The starting design was an 87-residue helical minibinder against a HEAT repeat protein from Kribbella. It lay with its second helix across the target, supported by the following loop and parts of its later helices.

Starting design: MKLTKEQKEELKEEFREFLKEHFDEELTEDQLSYVVAKAKILFESGNSDYDPEEVDEEGLAKLSSFGKQWLKENDVDEFLKEVEELE

Target, possibly one domain of the full protein: MKPIRLPLREEFAALLTKLVAAVGEAPDLYADYGRWQLYRVAAADAGLRELLLSVVEEEPDRALARAVVVYMLEQVGPDEHAQWIERLGEGEREFAERRSTEWRVLLRAREHALSRDEVETSLDGWSDWLQLRIPPYVEAEARRIIEERGRTARIRQLAKAPNDLKN

Here is the predicted structure of the unmutated complex.
């Protein structure tokens, strides 16, 4: 695919220059996918989070900024989610806010605090994303519910796998 | 996410048909490739409710639906203007 190029403001270009220096890679910064590749690598480095926050705020492609924020919800704890979401404009936040809520459910499951009854009641309302990630952290009866009622074949198949007690 | 060459071409055709039907727009091959790349970014970031590992027939339908939703949420006229300036 040919990259689509956008003009870069001086402030944003300066942030990208710092990020490239820290990551050690120089993709096509005028293309959104090139910037995404850079941001994804940077997201793995906790030392670059403050810089990446500034980059998200200045990123002219707001769909890309949203993608970075949602990706970072996986990389940081729930107490840090608000600072990432706040870098998005008011009309850009809905998906990220819902994903943050879903992370809290997943973390309760990882602490073994998600009961069979909660799974039975809530499963149909969960996104595919959440249904896919819950099975390793719940008891056998809850896993069986997901095996029977999970929305996709892959979700149902993963519910057959051993839970996190075998990790 | 990895799409086969055939899967990418199928997505491009679905986007071409969608844009023509809903916006009366014709896109070049490069512009269609850009739309596919945008959908890829959103899948790779987890910015989708769909299972990113299902890139067979069902997964392709979900990716197409997600890309079409992306086009509705973004300024298609501004996107096309930006693409034309690069061509």

Along binder helix 2, K38 paired with target D32 and D61, I41 rested against target D32, Y33 and W36, and E44 reached target Y33, W36 and R40. The loop ran past target R99, W129 and R154, while helix 4 touched target I4. All structures here were modelled, and every effect comes from a computed assessment of the interface rather than a measurement. Each round tested substitutions on the parent, the best design up to that point.

## Round 1: E44→A + E53→Y

With E44→A + E53→Y, the binder ended up with worse predicted binding. E44 had hydrogen-bonded to target Y33 and W36 and formed a salt bridge with target R40, none of which alanine's side chain can do. Loop residue E53 had no lasting contact. The variant could not be placed reliably, so blaming position 44 is an inference.

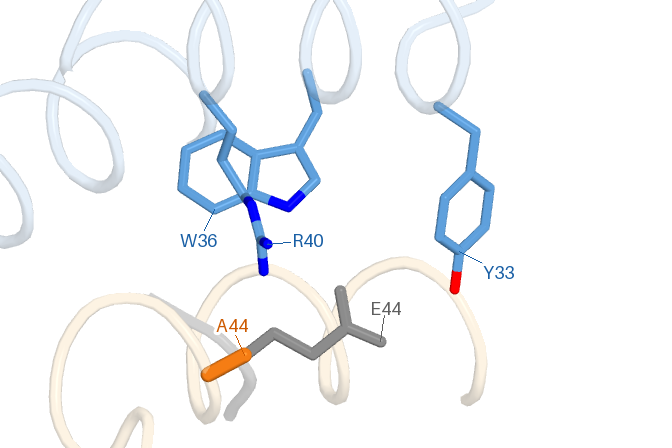
E44→A beside target Y33, W36 and R40, with the old side chain gray, the new one orange and target residues blue. In every panel, a dashed line is a polar contact in that particular model; the discussion ignores those that don't recur across predictions.

## Round 2: E53→F + E82→S

The computed verdict on E53→F + E82→S was destabilizing for binding, and no dependable pose emerged. Binder E53 had no steady partner, and E82, in helix 4, only grazed target L6, so the old contacts did not explain the loss.

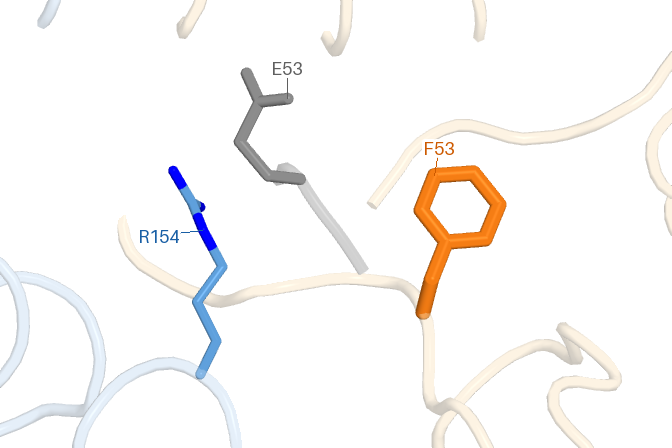
E53→F near target R154, with the variant overlaid on the parent's pose.

## Round 3: E73→W

Once E73→W was introduced, the predicted interaction persisted at about the same strength. Neither side chain at this helix 3 position engaged the target steadily, although binder V83 lost its contact with target I4. The parent was kept.

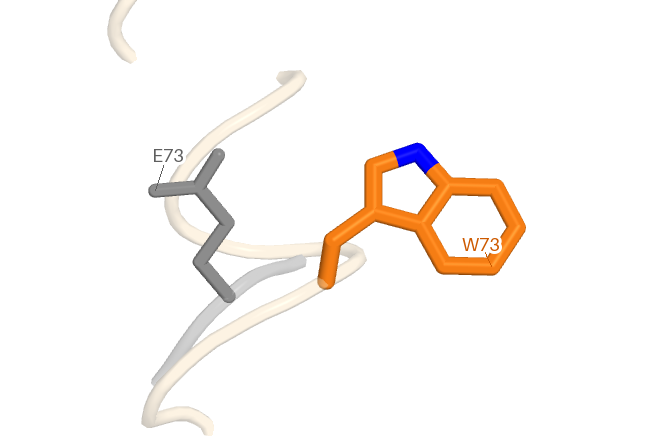
E73→W, with the parent overlaid on the new pose and no target residue near enough to draw.

## Round 4: S45→T + E53→S

With S45→T + E53→S, the binder was predicted to hold the target less tightly, and its placement became uncertain. S45, in helix 2, had fitted against target W36 and A67, where threonine's extra methyl group may have been crowded. However, all three variants altering binder E53 had fared worse, so that loop position could also have mattered.

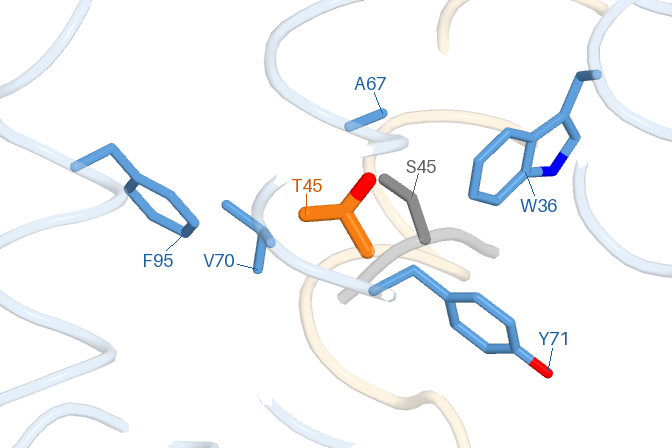
S45→T among target W36, A67, V70, Y71 and F95.

## Round 5: E82→W

E82→W probably made little difference to predicted binding and was not retained. The large ring settled against target L6, which glutamate had only brushed. Meanwhile, binder D30 and E54 lost touch with target K2 and R154 respectively, perhaps offsetting the new packing.

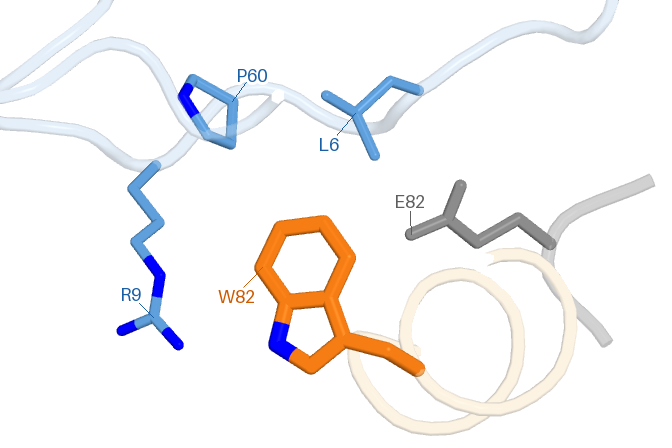
E82→W near target L6, R9 and P60, with the parent overlaid on the new pose.

## Round 6: E44→A + E54→S

As for E44→A + E54→S, modelled binding ended up worse, with no trustworthy pose. Alanine again removed the carboxylate that linked target Y33, W36 and R40, while serine shortened a loop residue that had leaned on target R154. Suspicion of position 44 grew, although the pair did not isolate it.

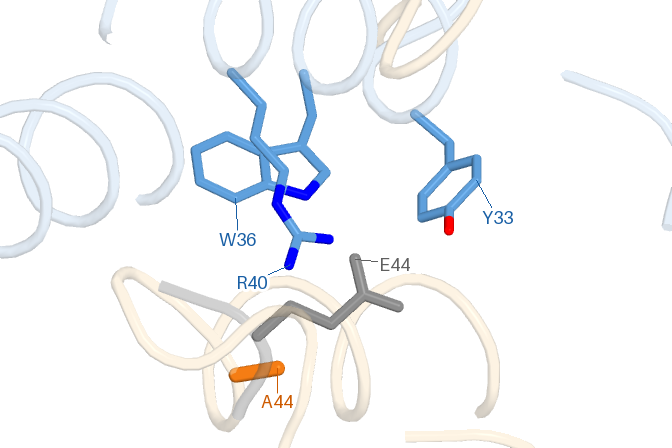
E44→A beside target Y33, W36 and R40, with the variant overlaid on the parent's pose.

## Round 7: E82→F

The prediction for E82→F was roughly neutral for binding, and the parent stayed. Phenylalanine met target L6 and P7. In the binder's loop, D49 gained a backbone hydrogen bond to target R154 but lost salt bridges to target R98 and R99, and S48 lost its bond to target R99. As with tryptophan, extra packing here brought no net benefit.

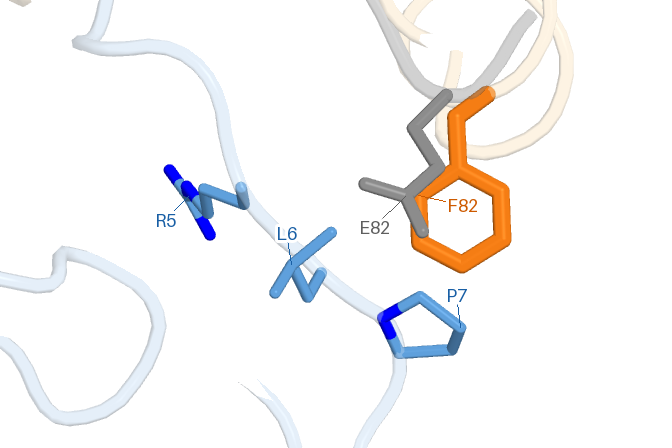
E82→F beside target R5, L6 and P7.

## Round 8: E44→D

Once E44→D was introduced, the modelled interaction weakened and the binder had no well-defined position. Aspartate keeps the charge but is one methylene shorter. This single substitution suggested that the carboxylate needed glutamate's reach to engage target Y33, W36 and R40 together.

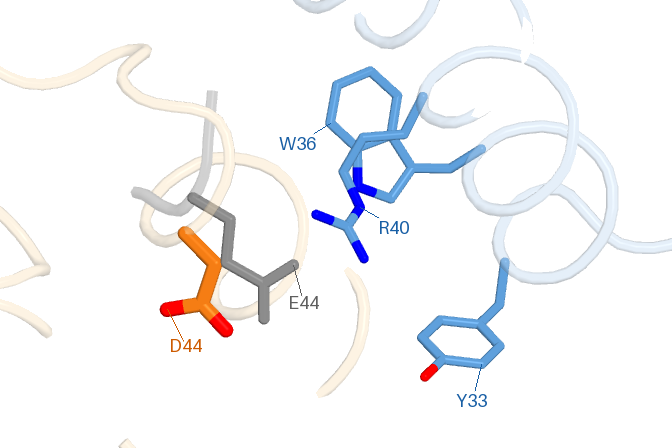
E44→D beside target Y33, W36 and R40.

## Round 9: I41→Y

With I41→Y, the binder appeared in the prediction to bind less tightly. Isoleucine had nestled against target D32, Y33 and W36 from helix 2. A longer, rigid ring with a polar tip may not have fitted there, though no reliable pose was available to confirm this.

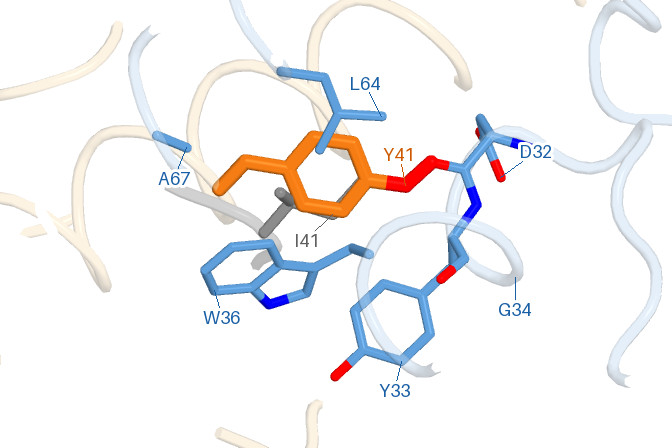
I41→Y among target D32, Y33, W36, L64 and A67.

## Round 10: K38→M + S48→D

K38→M + S48→D probably impaired binding, judging by the computation, and left the pose unresolved. Uncharged methionine could not preserve lysine's salt bridges to target D32 and D61. Aspartate added charge to the loop where S48 had made a backbone hydrogen bond to target R99. Either substitution could have been responsible.

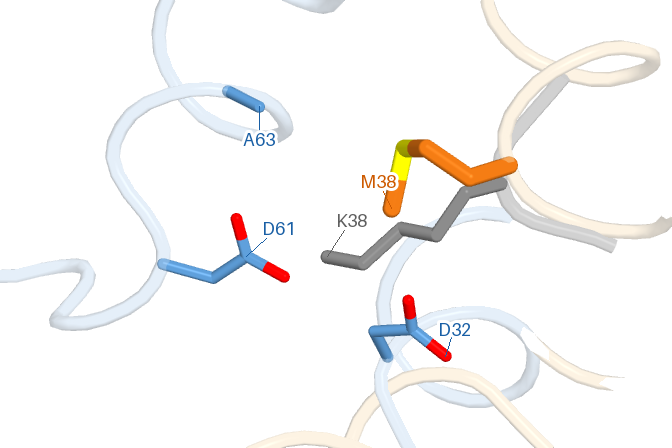
K38→M near target D32, D61 and A63, with the variant overlaid on the parent's pose.

## Round 11: E54→V + E87→K

With E54→V + E87→K, predicted binding ended up far better, and this variant became the parent. Neither new residue contacted the target steadily: V54 gave up glutamate's contact with target R154, and the binder's terminal position 87 remained free.

Instead, the pose shifted. Binder G46 switched its backbone hydrogen bond from target R99 to W129, binder N47 left target V70 to bond with R133, and binder S48 met target Y71. Binder D30 also left target K2. Reduced negative charge or altered loop preferences may have favored this arrangement, but neither substitution was tested alone.

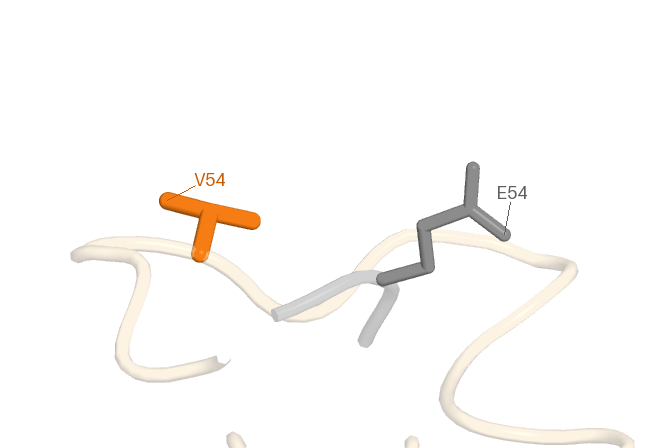
E54→V, with the earlier binder overlaid on the new pose and no target residue near enough to draw.

## Round 12: A37→N

The computed verdict on A37→N was strongly stabilizing for binding, and it was carried into the new parent. Alanine, in helix 2, had scarcely reached target Y33, whereas asparagine lay against it, plausibly filling a gap beside the ring. Binder S48 lost its contact with target Y71. These modest changes only partly explained so large a gain.

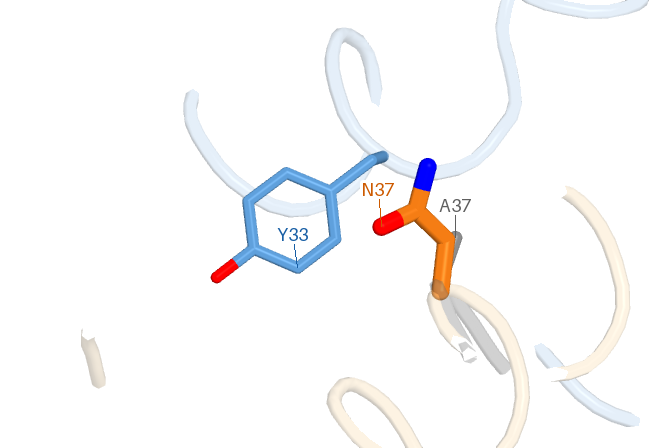
A37→N beside target Y33.

## Round 13: Y34→W

Once Y34→W was introduced, the predicted interaction weakened sharply. Both rings at this helix 2 position touched target I4 and D32, but tyrosine hydrogen-bonded to target D61 and tryptophan to D32. In the loop, binder N47 and S48 lost their bonds to target R133 and E74, while contacts formed with target F95 and R99. The larger ring may therefore have disturbed the fit well beyond its own site.

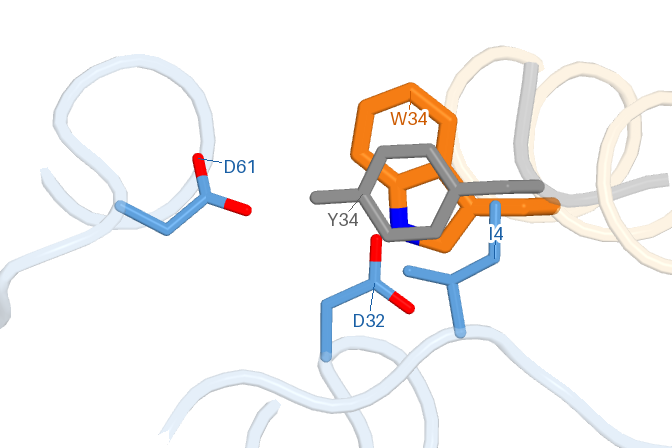
Y34→W beside target I4, D32 and D61.

## Round 14: K40→R + P52→G

With K40→R + P52→G, the binder was predicted to bind far less tightly. Arginine, in helix 2, kept lysine's packing against target Y33 and added a hydrogen bond. Glycine just brushed target R154, where proline had made no steady contact. However, binder G46, N47 and S48 lost their bonds to target W129, R133 and E74, and the loop engaged target R66, R98 and R99 instead. Replacing rigid proline with flexible glycine may have loosened it.

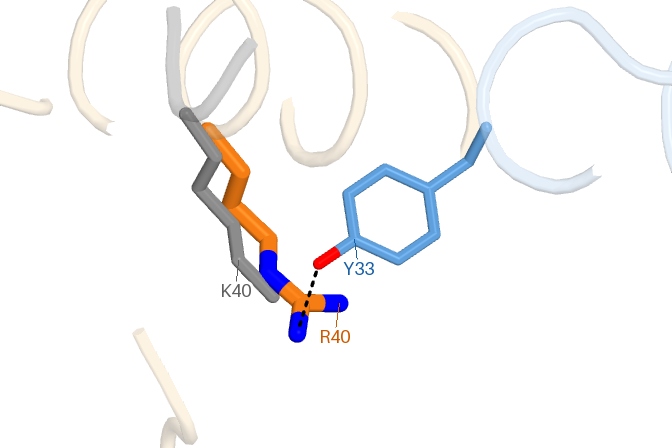
K40→R beside target Y33.

## Round 15: D51→E + P52→G

D51→E + P52→G was expected to impair binding greatly, so the parent stood. Unlike D51, the longer E51 reached the target, touching W129 and L132 and pairing with R133. Yet the pose shifted, and the same three loop hydrogen bonds disappeared. The shared P52→G was a plausible cause, although it was never isolated.

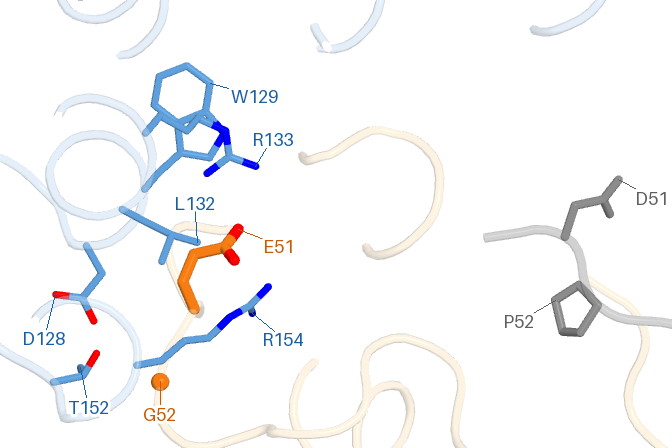
D51→E + P52→G near target W129, L132, R133 and R154, with the parent overlaid on the new pose.

## The resulting design

The best design came from round 12 and carried A37→N + E54→V + E87→K. Its interface was modelled with confidence, and its predicted binding was far better than at the start.

Final design: MKLTKEQKEELKEEFREFLKEHFDEELTEDQLSYVVNKAKILFESGNSDYDPEVVDEEGLAKLSSFGKQWLKENDVDEFLKEVEELK

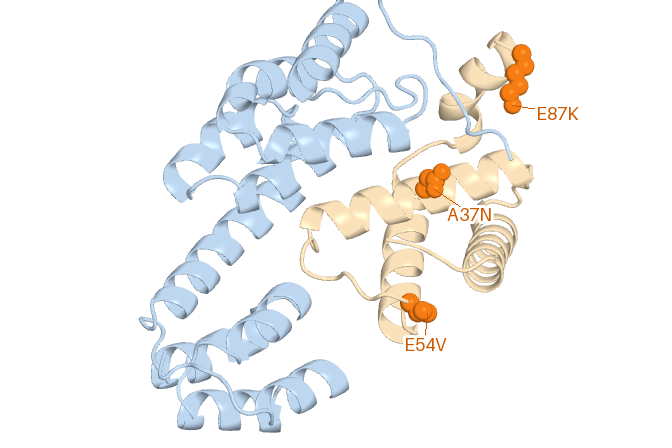
The final complex, with the target pale blue, the binder pale orange and side chains that differ from the start as orange spheres.

## What this target wants

The predictions favored a helix seated on target Y33 and W36. On the binder, that meant a full-length glutamate at 44 reaching target R40, a compact hydrophobic isoleucine at 41 and asparagine at 37. Beside these, binder Y34 and K38 offered a hydroxyl and a positive charge to the acidic patch of target D32 and D61. Support for K38, and for a small serine at 45, came only from paired substitutions.

They also favored a loop in which binder residues 46 to 48 hydrogen-bonded to target W129, R133 and E74, an arrangement seen with V54 and K87 together and P52 retained. The binder substitutions to avoid were shortening 44, enlarging 41 to tyrosine or 34 to tryptophan and, less certainly, replacing P52 or E53. Aromatic residues at 73 or 82 brought no predicted gain, so added contacts alone were a poor guide to a better design.